A tryptophan flanked by arginines marked the binding site on the target, a bacterial DUF4170 domain-containing protein. A 93-residue minibinder was modelled against this surface, and each mutant was compared with the reference, the best design up to that point. All structures, and all gains or losses in binding, were computed rather than measured.

Target sequence: MTERFWIVGGEYVDTRFEQLIEQTRQVLGPFSCYQQARKTWRELAEATRSNCTARFSIAREPLAAVSQ

Starting binder: MSKKEIILKYFEKYDKKFDKFFKKLKKKGLSKKSLKELKSSWSSIYYQVEMSADIIEKGDDEDEDELNLLVDIEKDHIKSAFKFLKKKYLKLN

Modelled complex:
């Protein structure tokens, strides 16, 4: 496995999206492919549909081909 | 129109509403610092909307109904974010 994807996010203090409310922090993964992460991202978007301070992103983790 | 273009065109409607709101608060004498914070918040909302639109665009094998649901969700995020700013800055007088 040469790539890992993570979902990071949660509910932010405000719409500047600089400071998370710590109790809401979520880190989901690893996912072995982008589309698996995107499916989970979609579910989070649906669950937080009306919460404008809840945001999630997909982060790609670079991996060396050998142990890192 | 791509799904990303649909989302950004919808954002444009709220961008016009934001401009009116910003001018209203400026006339009411909101501090220069608060006006800068408000603009910064709107810029951050745009950045998040664009990131989400990119994620929506990168889908594979989704049917049209699923993509339209994601578009509607992002529209709700835009609407809710504008309402959040209105509530926050109207409380400041």
């Amino acid at each position: 496995m040469t790539e890992r994807f993570w979902i990071v996010g949660g509910e932010y203090v405000d719409t500047r999206f600089e400071q998370l409310i710590e109790q809401t922090r979520q880190v989901l993964g690893p996912f072995s492919c982008y589309q698996q992460a995107r499916k989970t991202w979609r579910e989070l978007a649906e669950a937080t549909r009306s919460n404008c301070t809840a945001r999630f992103s997909i982060a790609r983790e670079p991996l060396a081909a050998v142990s890192q | 129109m791509s799904k990303k273009e649909i989302i950004l065109k919808y954002f444009e409607k709220y961008d016009k509403k934001f401009d009116k709101f910003f001018k209203k608060l400026k006339k009411k004498g909101l501090s220069k610092k608060s006006l800068k914070e408000l603009k910064s918040s709107w810029s951050s909302i745009y950045y998040q909307v664009e990131m989400s639109a990119d994620i929506i665009e990168k889908g594979d094998d989704e049917d049209e109904d699923e993509l339209n649901l994601l578009v509607d969700i992002e529209k709700d995020h835009i609407k809710s974010a504008f309402k959040f700013l209105k509530k926050k800055y109207l409380k400041l007088n």

The binder's second helix ran from the target loop at T15–F17, past target R55 and W41, to target Y34. Its third helix returned along target R42, R49 and C52. The starting design was the first reference.

## Mutant L70Q/E74R

With L70Q/E74R applied, predicted binding was reduced. In the third helix, Q70 gained a hydrogen bond to target E46 but lost the leucine's contact with target W41. R74 replaced a salt bridge to target R55 with a like charge, and binder S52 lost its hydrogen bond to that arginine. Either substitution could have been responsible.

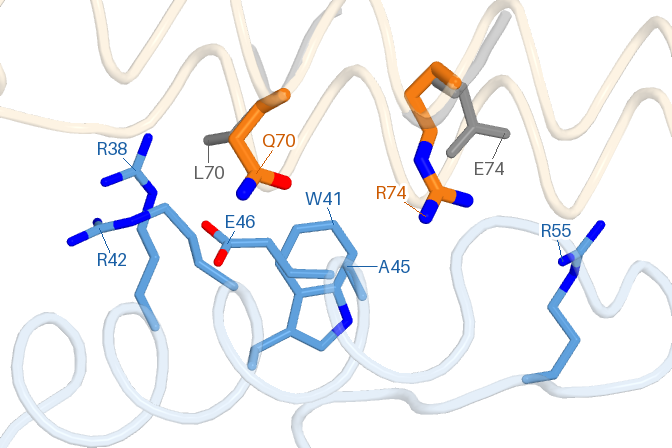
L70Q/E74R near target W41, R42, E46 and R55, with old side chains in gray, new ones in orange and target residues in blue. These views use one predicted model apiece and draw its polar contacts as dashes; a bond that most other predictions lack is treated as absent in the text.

## Mutant S40W/D72Y

After S40W/D72Y, the computed affinity was much lower. Both original side chains had only grazed the target, whereas W40 lay against target R16 and E18, and Y72 against target R49. Binder S80 lost touch with target C52, but the contacts did little to explain so large a decline.

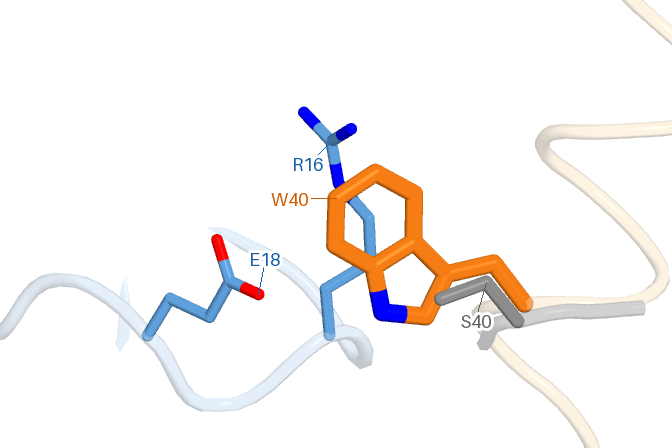
S40W beside target R16 and E18.

## Mutant K58E/F84Y

The K58E/F84Y variant was predicted to bind more strongly and became the reference. At the end of the second helix, E58 kept the lysine's contacts and added a hydrogen bond to target Y34; an acid may also have suited the arginine-rich surroundings. Y84 remained against target T15, C52 and T53, though not D14. The contributions of the two substitutions were not separated.

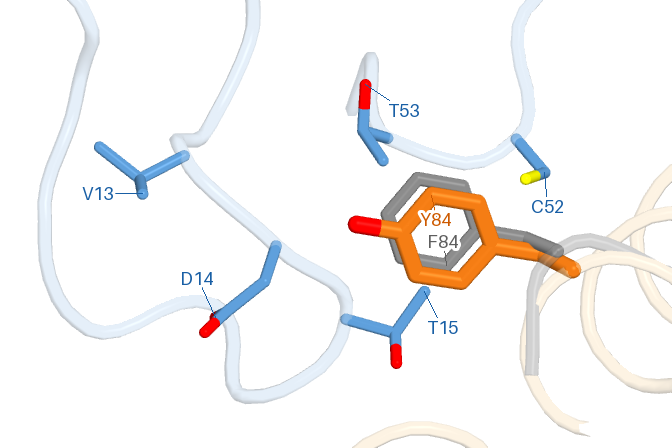
F84Y among target D14, T15, C52 and T53.

## Mutant L70Q/I73D

With L70Q/I73D, modelled binding fell sharply. Q70 again left target W41. Binder I73 had covered target A45, E46 and R49; the aspartate formed salt bridges to target R42 and R49 but sat close to the like charge of E46. The new ion pairs apparently could not make up for the lost nonpolar cover.

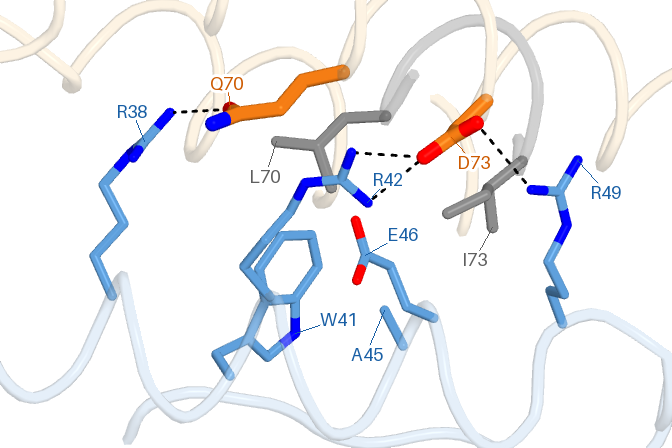
L70Q/I73D near target W41, R42, E46 and R49.

## Mutant I55Q/D60G

After I55Q/D60G, the expected affinity was lower. Q55, in the second helix, hydrogen-bonded to target W41 but gave up the isoleucine's packing against target R38 and I58, and binder S52 and I56 lost contact with the tryptophan. In the loop, G60 no longer reached target Q35. A polar side chain may have unsettled the nonpolar cluster.

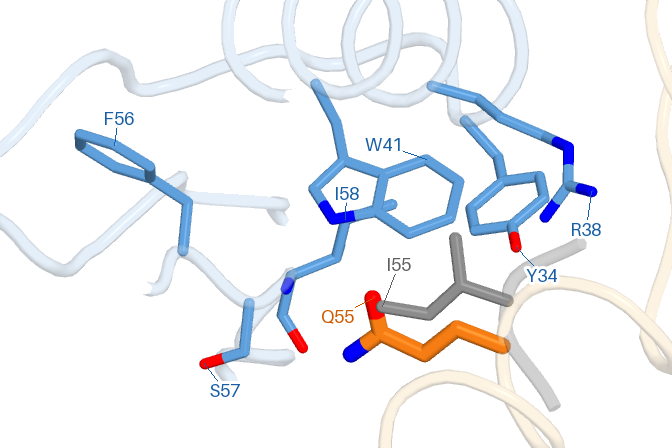
I55Q near target R38, W41, S57 and I58.

## Mutant I45Y/D76S

The I45Y/D76S variant was a much weaker binder in the prediction. Y45 traded contact with target T15 for contact with target F17 and a hydrogen bond to target R55, while binder S44 lost its bond to the backbone of target R16. S76, short and uncharged, could not retain the salt bridge to target R49.

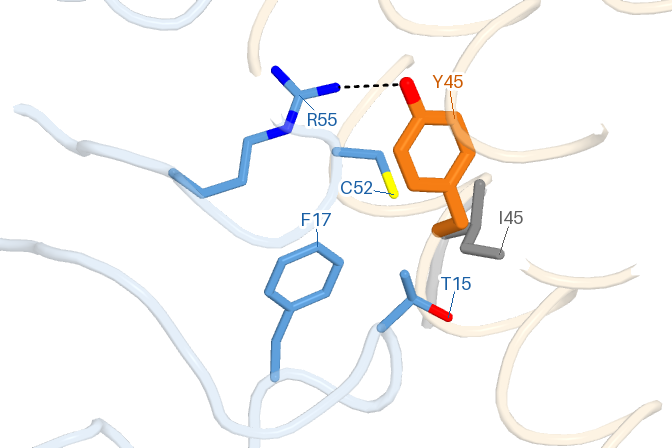
I45Y near target T15, F17 and R55.

## Mutant I55V/E66W

With I55V/E66W in place, predicted binding was greatly reduced. V55 retained the isoleucine's partners, whereas W66 rested against target R42 without the glutamate's salt bridge, and binder L69 left target E46. The lost charge pair was the more visible cause, although the smaller valine may also have fitted less snugly.

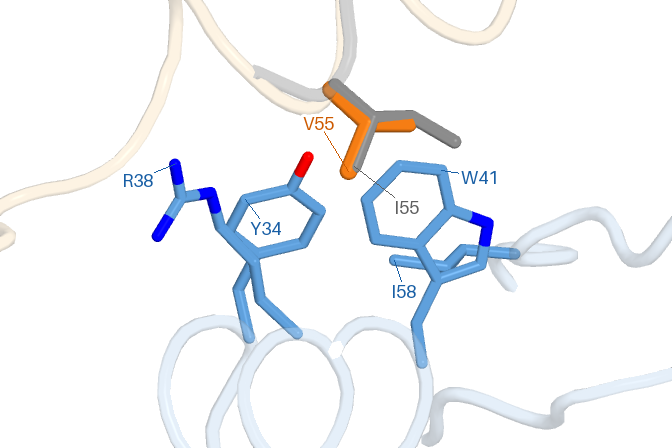
I55V beside target R38, W41 and I58.

## Mutant S40E/E74T

After S40E/E74T, the computed affinity dropped. E40 formed a salt bridge to target R16, but near the like charge of target E18. T74 made no lasting contact, so target R55 lost its acidic partner, along with its hydrogen bond from binder S52. An ion pair at the edge seemingly did not replace a central one.

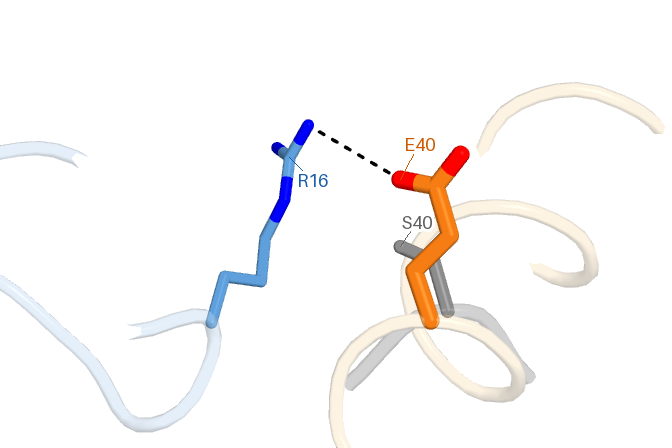
S40E beside target R16.

## Mutant I45P/E58I

The I45P/E58I variant was predicted to bind far more weakly. It could not be placed on the target with confidence, so its contacts were unknown. Proline may have distorted the second helix where I45 had met target T15, and isoleucine could not reproduce the side-chain hydrogen bond from binder E58 to target Y34.

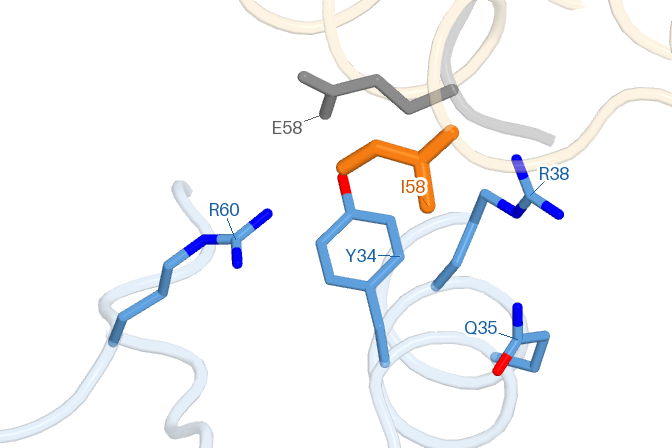
E58I with target Y34, Q35 and R38.

## Mutant E62D/L70F

With E62D/L70F applied, binding was expected to weaken. In the loop, D62 preserved the salt bridges to target R38 and R42. F70 touched target R42 but no longer W41, and binder L69 parted from target E46. The loss at the tryptophan suggested that shape mattered here as well as hydrophobicity.

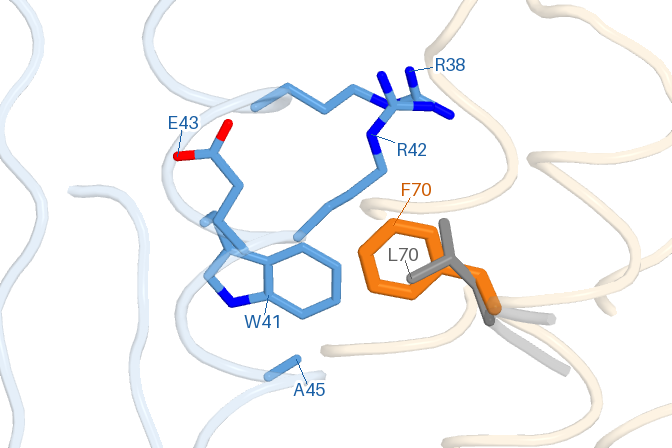
L70F near target R38, W41 and R42.

## Mutant Q48H/I55R

After Q48H/I55R, the modelled affinity was far lower. H48, in the second helix, kept the glutamine's contacts with target F17 and R55. Binder R55 brought a positive charge near target R38 and lost side-chain packing with that residue and target I58. As with glutamine at this position, binder S52 and I56 disengaged from target W41.

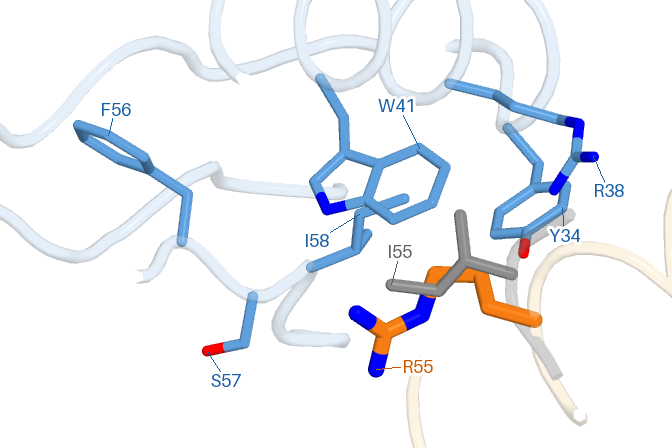
I55R near target R38, W41 and I58.

## Mutant E58R/E62A

The E58R/E62A variant was computed to be a much weaker binder. R58 still touched target Y34 but lost the hydrogen bonds to it and to target Q35. A62 gave up the salt bridges to target R38 and R42. Both substitutions removed negative charge near these arginines, which plausibly accounted for the decline.

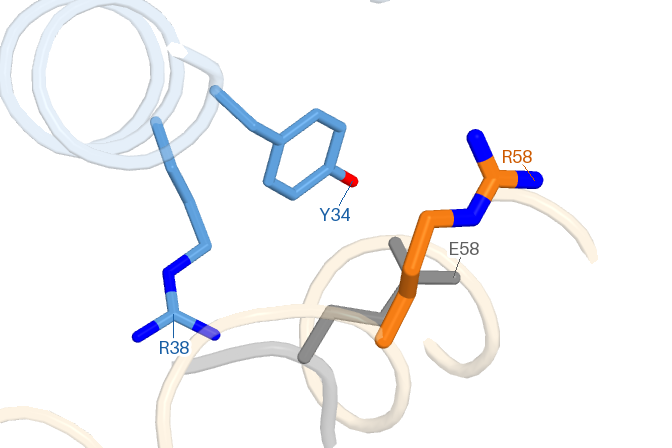
E58R beside target Y34 and R38.

## Mutant E74K/K88R

With E74K/K88R, predicted binding decreased. R88, far along the third helix, maintained the salt bridge to target D14. K74 reached target W41, but target R55 again lost its bonds to binder positions 74 and 52, making the charge reversal the likelier cause.

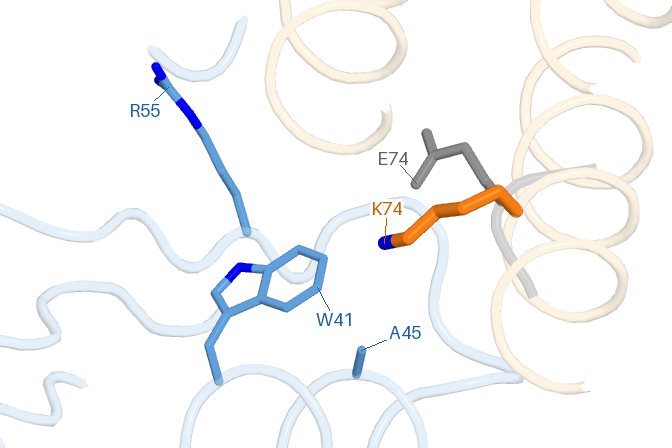
E74K near target W41, A45 and R55.

## Mutant Q48D/M51F

After Q48D/M51F, the expected affinity was much lower. D48 added a salt bridge to target R55, and F51 pressed against target S57, which the methionine had only brushed. However, hydrogen bonds were lost from binder S52 to target R55 and from binder E58 and D60 to target Q35, perhaps because the second helix sat differently.

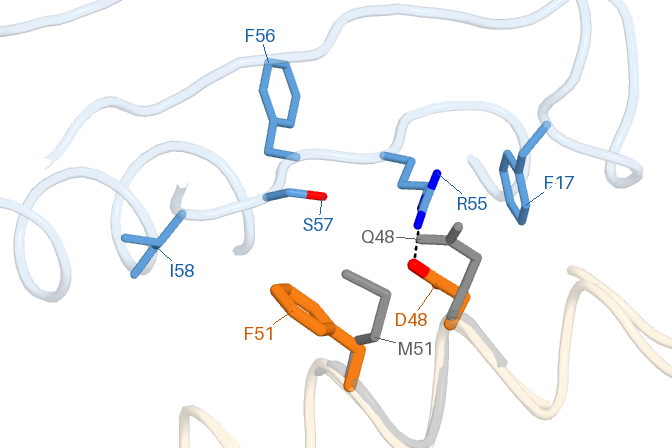
Q48D/M51F near target F17, R55 and S57.

## Mutant E74G/A81V

The E74G/A81V variant was a far weaker binder in the model. No reliable bound arrangement emerged, so any explanation was tentative. Glycine removed the acid facing target R55 and may have loosened the third helix, while valine added branching where the alanine had lain near target C52.

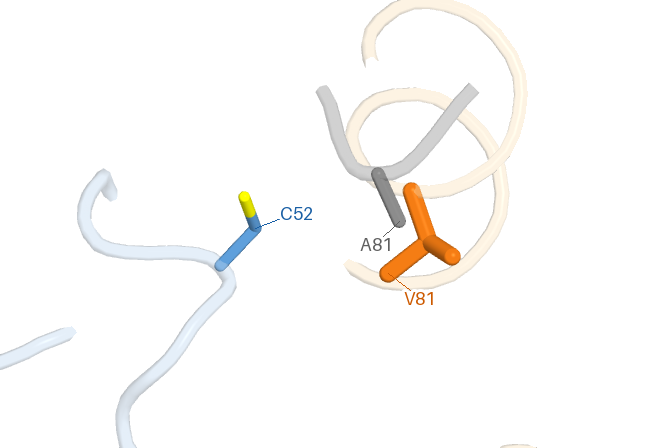
A81V with target C52.

## Mutant L70F/D72N

With L70F/D72N applied, computed binding was reduced. N72, like the aspartate, scarcely reached target R49. F70 once more lost target W41, and binder L69 again left target E46. The same pattern alongside a different second substitution implicated the phenylalanine.

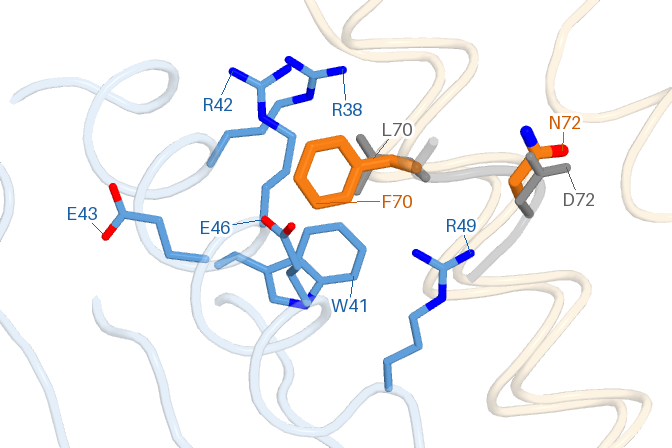
L70F/D72N near target W41, R42, E46 and R49.

## Mutant Q48K/L67D

After Q48K/L67D, the predicted affinity was about the same, and the reference was retained. K48 stayed against target F17 and R55. D67, in the third helix, formed salt bridges to target R38 and R42 while binder E62 lost them, so one acid appeared to substitute for another. The bond from binder S52 to target R55 also disappeared, suggesting that it was not indispensable.

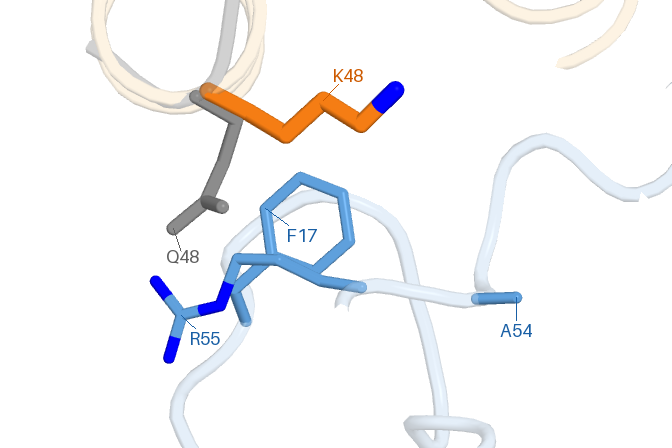
Q48K beside target F17 and R55.

## Mutant H77F/S80N

The H77F/S80N variant was predicted to be a stronger binder and became the reference. In the third helix, F77 gave up the histidine's hydrogen bonds to the backbone of target T48 and R49, and settled against target F17, C52 and R55. N80 kept the contact with C52, and binder Q48 gained a backbone hydrogen bond with target R55. An aromatic ring plausibly suited this partly nonpolar patch, although its effect was not isolated.

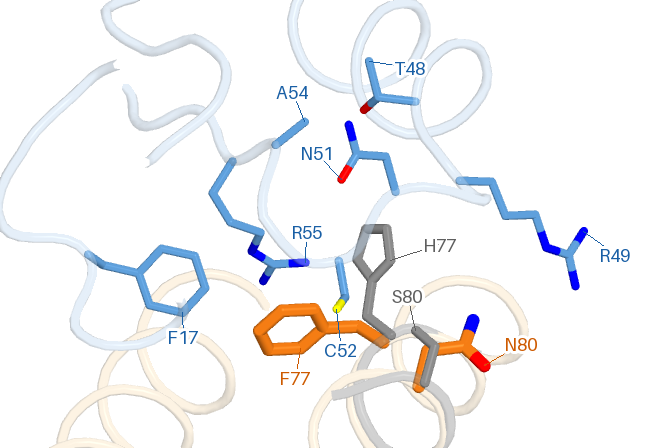
H77F/S80N near target F17, R49, C52 and R55.

## Mutant D60Q/E74P

With D60Q/E74P, modelled binding was weakened. Q60 kept the contact with target Q35. P74 made no persistent contact and may have strained the third helix, while target R55 lost its salt bridge and its hydrogen bonds with binder Q48 and S52.

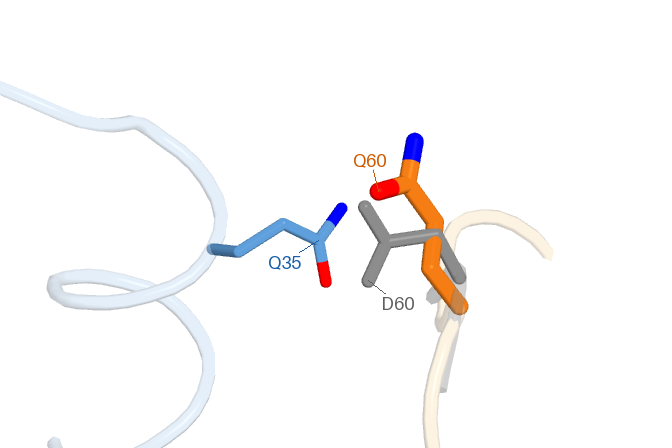
D60Q beside target Q35.

## The final design

The best design carried K58E/H77F/S80N/F84Y. Its interface was modelled with confidence, and it was predicted to bind far better than the starting binder.

Final binder: MSKKEIILKYFEKYDKKFDKFFKKLKKKGLSKKSLKELKSSWSSIYYQVEMSADIIEEGDDEDEDELNLLVDIEKDFIKNAFKYLKKKYLKLN

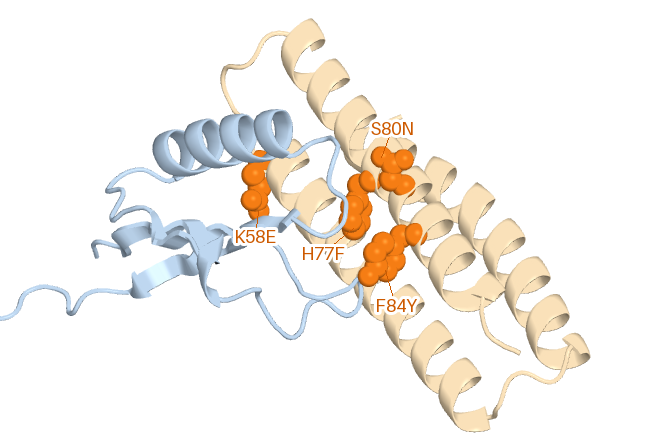
The final complex, with the target in pale blue, the binder in pale orange and the side chains that differ from the start as orange spheres.

Because substitutions came in pairs, the preferences at individual positions remained inferences. The predictions favored a central group of aliphatic binder residues: I55, I56 and L70 around target W41, and I73 over target A45. Every mutant with a replacement at 55, 70 or 73 fared worse, whether the new side chain was polar, charged, smaller or aromatic. Toward the target loops, they favored I45 against T15, F77 against F17, C52 and R55, and N80 and Y84 beside C52.

Around these contacts, the predictions favored acids facing the target's arginines: binder E74 for R55, E66 for R42, D76 for R49, and E62 or a nearby acid for R38 and R42. Position 74 was the most thoroughly sampled, and every mutant lacking its glutamate was predicted to bind more weakly. Binder E58 suited the hydroxyl of target Y34, and a basic residue at binder position 88 matched target D14.

The changes to avoid, on these predictions, were removing or reversing those acids without a replacement, putting proline or glycine in the contacting helices, and adding large aromatic groups at marginal positions such as binder 40, 51 and 72. An extra salt bridge or hydrogen bond did not improve predicted binding when it came at the expense of the packing around target W41.